# A nanobody against dTDP-4-dehydrorhamnose 3,5-epimerase

A phenylalanine on one of the target's strands offers its ring to both CDR1 and CDR2 of this nanobody, while CDR3 lies along a nearby strand. The target is a bacterial dTDP-4-dehydrorhamnose 3,5-epimerase. All structures and binding changes here are computed, and none has been checked by experiment.

Target sequence: MLVEQSILKDVKIIRPEIYHDERGSFLELFKSSNFKKFGLPSKFVQENQVFSKQGVLRGLHYQLNYPQGKLVRCIIGAIFDVVVDIRKGSPDFAKFTIIEISAENQIAVFIPEGFAHGYIVTSKESLVLYNCTNEYNPEDEYGIIWNDSILNINWGNQSPIISKKDSCLPSLSNQSFLPVY

Starting nanobody: QVQLQESGGGLVQAGGSLRLSCAASGRTDGPLVMGWFRKAPGKEREFVAAIVLFIDTTYYADSVKGRFAFSRDNAKNTVYLQMNSLKPEDTAVYYCVANFAVYNDINEPEAYSYWGQGTQVTVSS

Here is the predicted structure of the unmutated complex.
């Protein structure tokens, strides 16, 4: 297992070791002792599976009072995974990263608390699996609009498929409820 | 591991042209962004150009805009920088850069995890 530091140093890029033989392949997705060794969370309390069609965009989401760290994988297809530092007072406030994660590359991304998260499906379909350090709380879910003019994220698709809820999220400048660094 | 192989540097007269190339290898997926920085003697490293490959969008430093142009060969994970109307001020070591993540500060050196060894471009007057 390799753990790479991104320019957003709290965002971790995880590369599993993949073992191949004539029958197929094996990899460890989560091993508590390895995660603890690299300073990653060793406990997750919720796991979600999300199936999406091509061009579906989900996000940008965070929880404020019950913040979530997220371990994100794409086990079928491919996504561009987007992580934004939205912590007021952070030296990296409003900085983002885009990372391709896919069934082919087997990369996982750890998204720390205080970051907004979203992704866009780049394949015909995707199956995303993610683990959370806190449970989903719908009354504590907030977001930033995907096409925010300050962030100016290039998602690679001008006409993504977005839920009504996500299309109505506030801009970064209009969001009153941000985490603090 | 990921390696960047530059070529195409050399000595040229002012007003001349050179074409730099950079090939990325070592991963089955290609980089999301590739580009060039340069370092002249006594100066800081300076952003030259970058291309965000999945949207085919190019960025150029003001000092090279209109004179330098990207092209690419996706089958070979290779980018080319055509440098026209070269000036003595373009004399520098040119570094190919790449990353497998895209950051909003594309003109900053820390946006790139992978750096080539550099190729010398010398423009004589």
């Amino acid at each position: 297992m390799l753990v790479e530091q991104s320019i957003l140093k709290d965002v971790k890029i995880i590369r599993p070791e993949i073992y191949h033989d004539e029958r197929g392949s094996f990899l460890e997705l989560f091993k508590s002792s390895n995660f603890k060794k690299f300073g990653l969370p060793s406990k997750f309390v919720q796991e979600n599976q999300v199936f999406s069609k091509q061009g579906v965009l989900r996000g940008l989401h965070y929880q404020l009072n019950y913040p979530q760290g997220k371990l994100v994988r794409c086990i079928i297809g491919a996504i561009f995974d987007v992580v934004v530092d939205i912590r007021k007072g952070s030296p990296d406030f409003a900085k983002f990263t885009i990372i391709e994660i896919s069934a082919e590359n087997q990369i996982a991304v750890f998204i720390p608390e205080g970051f907004a998260h979203g992704y866009i499906v780049t394949s015909k379909e995707s199956l995303v699996l993610y683990n959370c350090t806190n449970e989903y709380n719908p009354e504590d879910e907030y977001g930033i609009i995907w096409n925010d003019s300050i962030l100016n994220i290039n998602w690679g698709n001008q006409s993504p498929i977005i839920s009504k809820k996500d299309s109505c999220l506030p801009s970064l400048s209009n969001q009153s409820f941000l985490p603090v660094y | 591991q990921v390696q960047l192989q530059e070529s195409g540097g050399g000595l040229v007269q002012a007003g001349g042209s050179l074409r730099l190339s950079c090939a990325a290898s070592g991963r089955t997926d290609g980089p999301l962004v590739m580009g060039w920085f340069r370092k002249a003697p006594g100066k800081e490293r300076e952003f030259v150009a970058a291309i965000v490959l999945f949207i085919d969008t190019t960025y150029y430093a003001d000092s090279v805009k209109g004179r330098f142009a990207f092209s690419r060969d996706n089958a070979k994970n290779t980018v080319y920088l055509q440098m026209n109307s070269l000036k003595p001020e373009d004399t520098a070591v040119y570094y190919c850069v790449a990353n497998f993540a895209v950051y909003n500060d594309i003109n900053e050196p820390e946006a790139y995890s992978y750096w080539g060894q550099g190729t010398q471009v010398t423009v004589s007057s």

Numbering is sequential along each chain and follows no antibody scheme. Each round edits the parent, meaning the best design so far.

## The Phe80 patch and CDR3

Round 1 puts tryptophan in place of Leu32 in CDR1 and glutamine in place of Tyr114 in CDR3. Benchmarked against the parent, it ranks far lower for predicted binding. Leu32 rests against the target's Phe80, Tyr114 has no consistent contact, and the variant cannot be placed reliably. Tryptophan may crowd the patch, but either edit could be responsible.

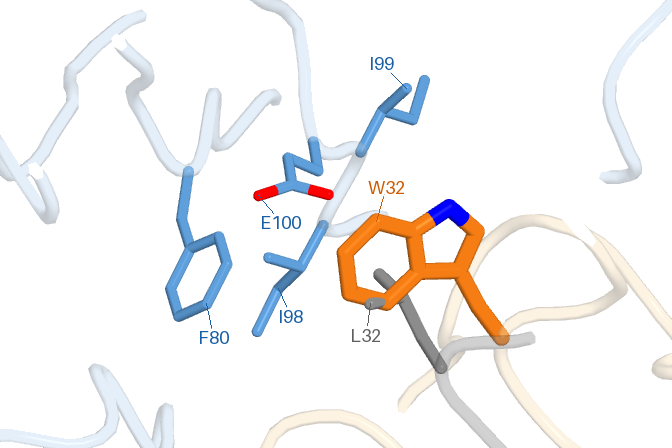
Tryptophan in place of Leu32 near the target's Phe80, Ile98, Ile99 and Glu100, with the old side chain gray, the new one orange and target residues blue. These views use one predicted model apiece and draw its polar contacts as dashes; the discussion ignores those that don't recur across predictions.

In round 2, serine in place of Asn99 in CDR3 is predicted to be binding-neutral. Neither small polar residue keeps in touch with the target, and the parent stays.

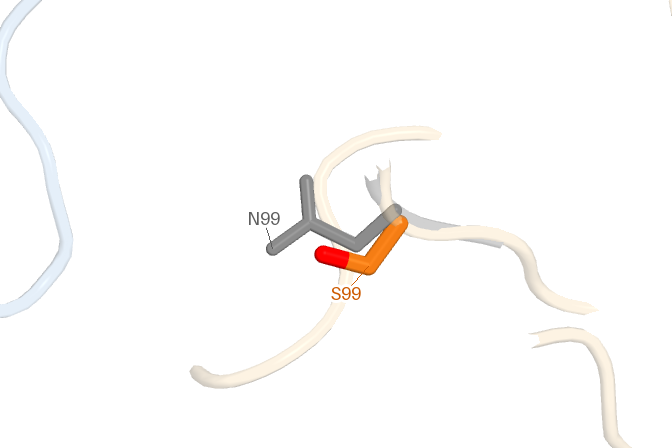
Serine in place of Asn99, with no target residue close enough to draw.

In round 3, methionine in place of Asn104 probably impairs binding severely. This CDR3 asparagine hydrogen-bonds to the backbone of the target's Ala94 and Phe96 and lies against Lys95 and Phe96. With methionine, no dependable pose emerges, perhaps because it neither copies the amide's bonds nor supplies enough in exchange.

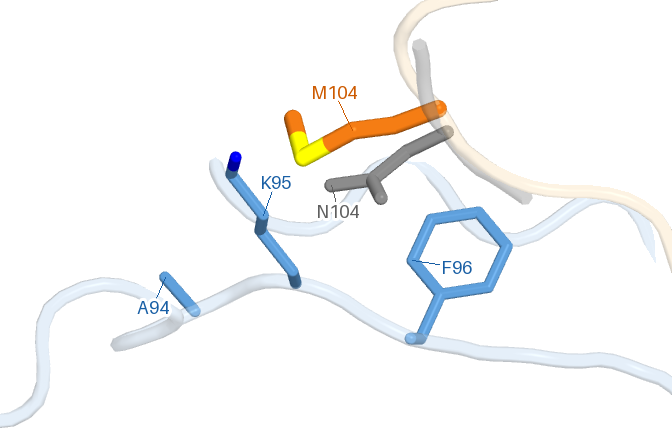
Methionine in place of Asn104, beside the target's Ala94, Lys95 and Phe96.

If round 4 introduces phenylalanine in place of Tyr103 and methionine in place of Glu110, predicted binding stays about the same. Tyr103 sits against the target's Ser6, Ile7 and Thr97 and hydrogen-bonds to the Ile7 backbone. Phenylalanine loses that bond and settles against Ile7, Leu8 and Lys95, while methionine leans on Ile7, which glutamate only grazes. Hydrophobic contact may offset the lost bond. Neither edit is kept.

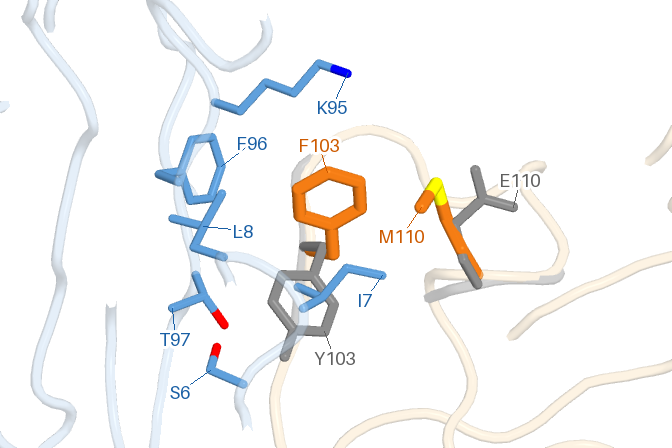
Phenylalanine in place of Tyr103 and methionine in place of Glu110, near the target's Ser6, Ile7, Leu8, Lys95 and Thr97.

## CDR2 and the Asn154 loop

When round 5 puts tyrosine in place of both Phe54 and Phe100, binding is expected to strengthen. In CDR2, Tyr54 keeps the ring's contacts with the target's Phe80 and Gly156 and adds a hydrogen bond to the Asn154 backbone. CDR3 position 100 only brushes the target either way. The new hydroxyl at 54 is the likelier cause, though it is not tested alone. Both edits enter the parent.

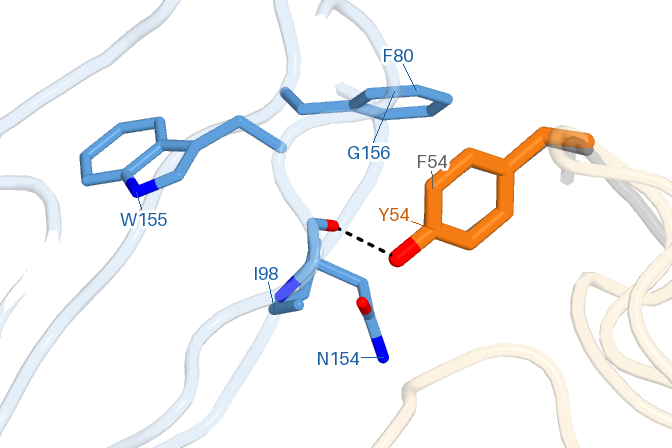
Tyrosine in place of Phe54, among the target's Phe80, Ile98, Asn154, Trp155 and Gly156.

Round 6 puts lysine in place of Arg27 and phenylalanine in place of Ile55, and ranks far below the parent for predicted binding. Lys27 in CDR1 avoids arginine's close approach to the target's like-charged Arg15. Phe55 extends isoleucine's contact with the target's Asn154 to Phe80, Trp155 and Gly156, but the binder's Tyr54 loses its hydrogen bond and its Gly156 contact. The new ring may displace its neighbor, although the lysine cannot be cleared of blame.

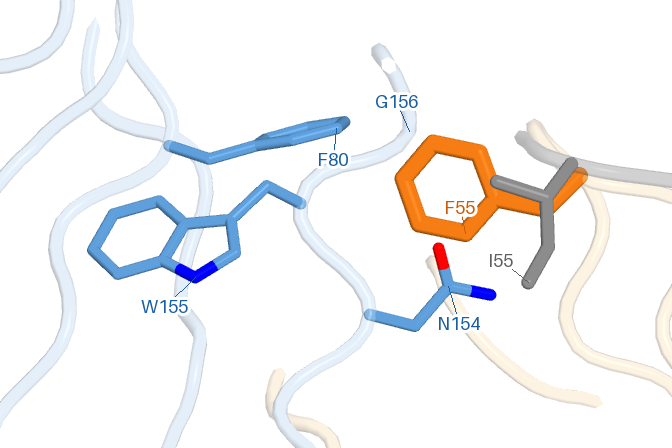
Phenylalanine in place of Ile55, near the target's Phe80, Asn154, Trp155 and Gly156.

Applied to the parent in round 7, glutamate in place of Ile55 favors binding in the model. Where isoleucine simply rests on the target's Asn154, glutamate hydrogen-bonds to it and to the backbone of Trp155 and Gly156. The binder's Tyr59 also gains a bond to Asn154. A carboxylate is a good acceptor for amide NH groups, which plausibly explains why it suits this loop. Glu55 is carried forward.

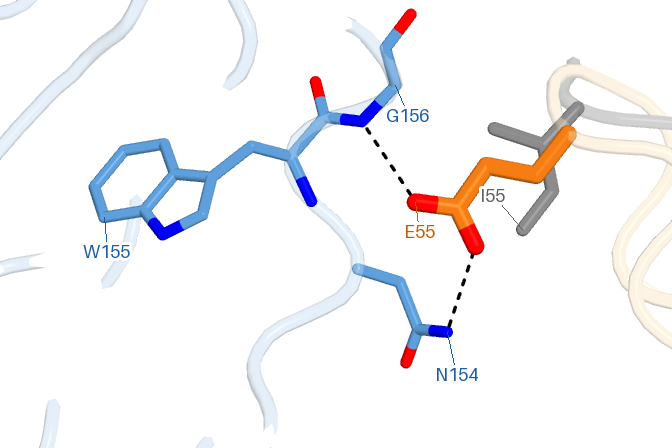
Glutamate in place of Ile55, beside the target's Asn154, Trp155 and Gly156.

In round 8, leucine in place of Glu55 probably impairs binding. It still touches the target's Asn154 and Gly156 but makes none of the hydrogen bonds, suggesting that filling the space is not enough. Glutamate stays.

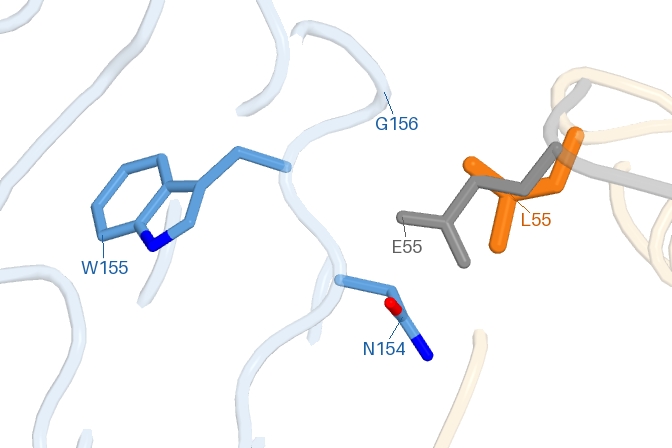
Leucine in place of Glu55, beside the target's Asn154, Trp155 and Gly156.

If round 9 brings in threonine in place of Glu55 and aspartate in place of Asn107, predicted binding weakens. Threonine bonds to the target's Asn154 but seems too short to reach the backbone beyond, and the binder's Tyr59 loses its bond. CDR3 position 107 has no lasting contact either way, making threonine the likelier cause.

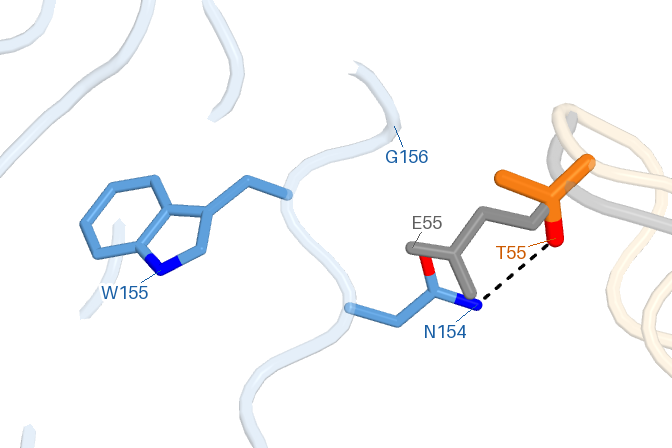
Threonine in place of Glu55, beside the target's Asn154, Trp155 and Gly156.

## The CDR1 and CDR2 margins

When round 10 applies serine in place of Asp29 and aspartate in place of Thr57, binding is expected to weaken. Serine removes a CDR1 negative charge near the target's Glu100. In CDR2, Asp57 bonds to the target's Asn154, where threonine has no steady contact, but the binder loses the bonds from Tyr59 to Asn154 and from Glu55 to Trp155. The extra carboxylate may compete with the existing network.

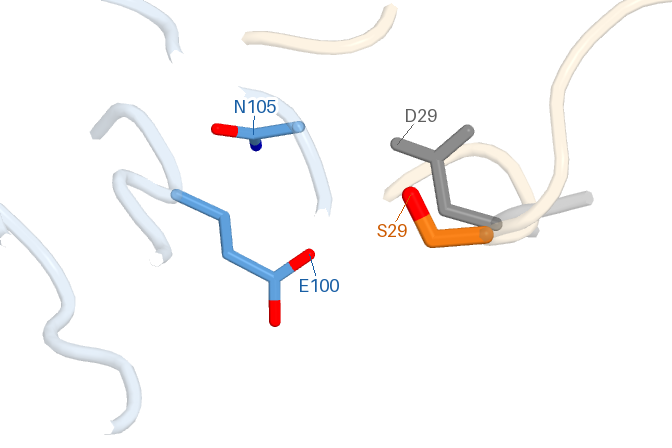
Serine in place of Asp29, near the target's Glu100 and Asn105.

Round 11 pairs serine in place of Asp29 with lysine in place of Tyr100, and ranks level with the parent for predicted binding. Lysine, like tyrosine, only skims the target's Ile98. The like-charge approaches to the target's Glu100 and Arg15 both disappear without evident benefit, so the parent stays. This points to Asp57 as the likelier problem in round 10.

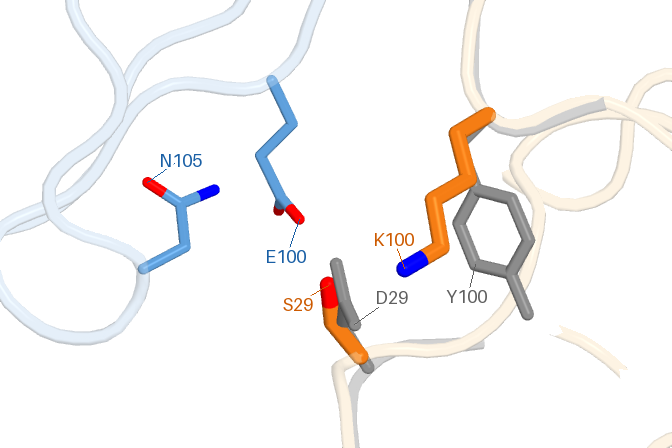
Serine in place of Asp29 and lysine in place of Tyr100, with the target's Glu100 and Asn105.

In round 12, leucine in place of Val52 in CDR2 is computed to be binding-neutral. The longer side chain turns a glancing contact with the target's Asn154 into real packing. Elsewhere, the binder's Asp29 gains a bond to the target's Asn105, and Glu55 loses its bond to Trp155. These shifts may cancel, and valine stays.

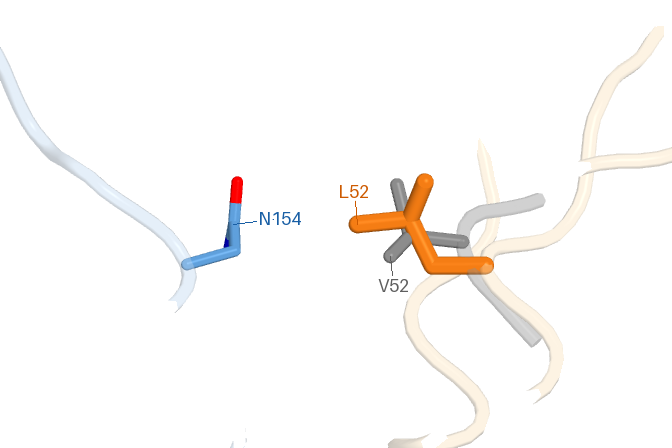
Leucine in place of Val52, beside the target's Asn154.

## CDR3 along the target strand

In round 13, tryptophan in place of Asn104 with isoleucine in place of Asp105 probably makes no difference to binding. Asparagine's backbone bonds go, as does aspartate's salt bridge with the target's Lys95. Instead, tryptophan covers the target's Ile7, Lys95 and Phe96, and isoleucine also meets Ile7. Broad hydrophobic contact can apparently stand in for the polar pair, but the parent is retained.

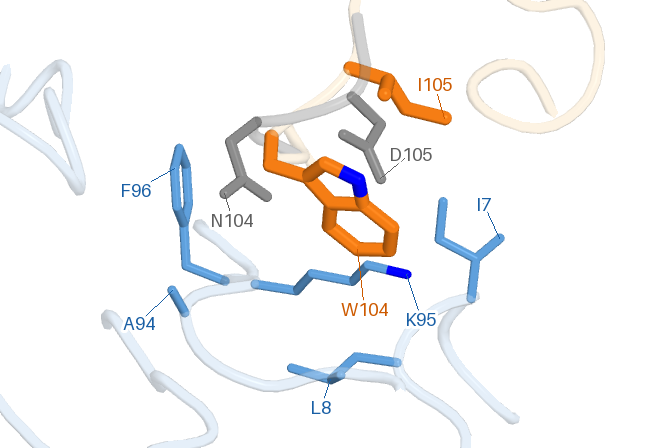
Tryptophan in place of Asn104 and isoleucine in place of Asp105, near the target's Ile7, Leu8, Ala94, Lys95 and Phe96.

If round 14 introduces phenylalanine in place of Tyr103 and glutamine in place of Asn104, predicted binding weakens sharply. Phe103 gives up the bond to the target's Ile7. Gln104 bonds to Phe96 through its own backbone but loses Ala94 and Lys95, and the binder's Val102 no longer packs against Ile98. Since Phe103 is tolerated in round 4, the longer amide is the stronger suspect, though the partner edit and parent differ.

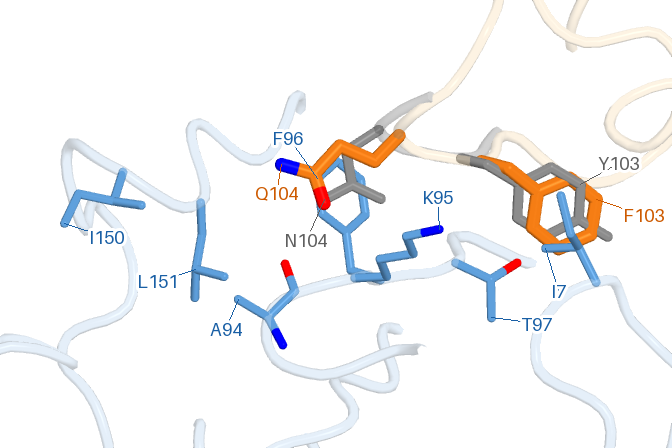
Phenylalanine in place of Tyr103 and glutamine in place of Asn104, near the target's Ile7 and Ala94 through Thr97.

When round 15 puts isoleucine in place of Val102, binding is expected to weaken. Both residues lie against the target's Ile98 and pair with its backbone, and isoleucine adds a backbone bond to Thr97. The binder's Glu55 loses its Trp155 bond, but that also happens in neutral rounds, so the contacts do not explain the drop.

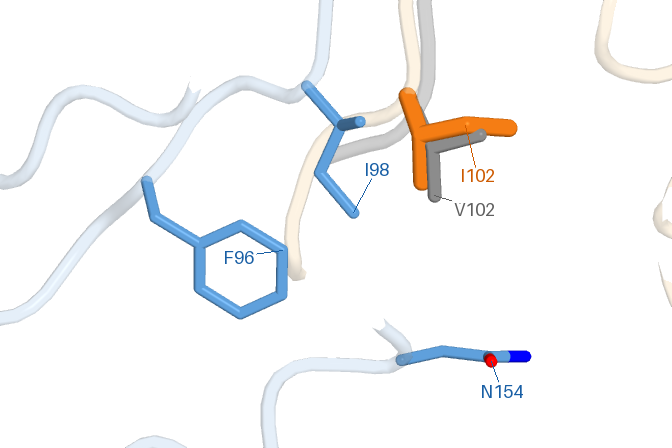
Isoleucine in place of Val102, near the target's Phe96, Ile98 and Asn154.

## The whole interface

The best design comes from round 7, with tyrosine in place of Phe54 and Phe100 and glutamate in place of Ile55. Its interface is modelled with confidence, and its predicted binding is far better than the start's.

Final nanobody: QVQLQESGGGLVQAGGSLRLSCAASGRTDGPLVMGWFRKAPGKEREFVAAIVLYEDTTYYADSVKGRFAFSRDNAKNTVYLQMNSLKPEDTAVYYCVANYAVYNDINEPEAYSYWGQGTQVTVSS

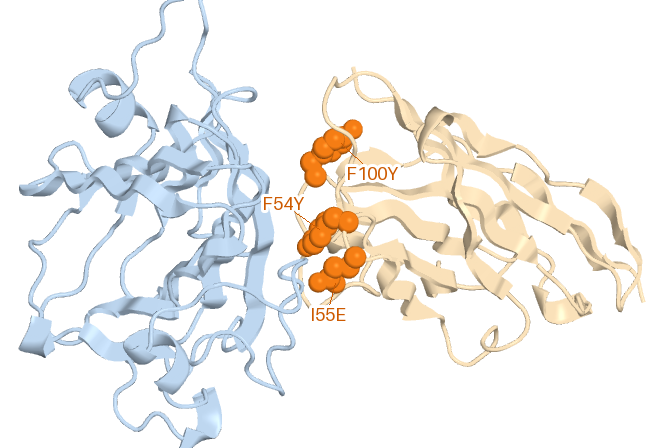
The final complex, with the target pale blue, the binder pale orange and side chains that differ from the start as orange spheres.

The predictions favor a binder that offers hydrogen bonds to the target's Asn154–Gly156 loop. That means glutamate at binder position 55, flanked by Tyr59 and by Tyr54, whose ring shares the target's Phe80 with Leu32. Hydrophobic or short side chains at 55 fare worse, and designs with tryptophan at 32 or aspartate at 57 also lose ground, though each has a second edit.

Along the target's strand, the predictions favor compact valine at binder position 102, an aromatic ring at 103, and Asn104 with Asp105 to engage the backbone and Lys95. Tryptophan with isoleucine is an equally ranked alternative to that pair. Avoid isoleucine at 102 and methionine, and probably glutamine, at 104. Relieving the like charges around CDR1 brings no predicted gain in the combinations tried.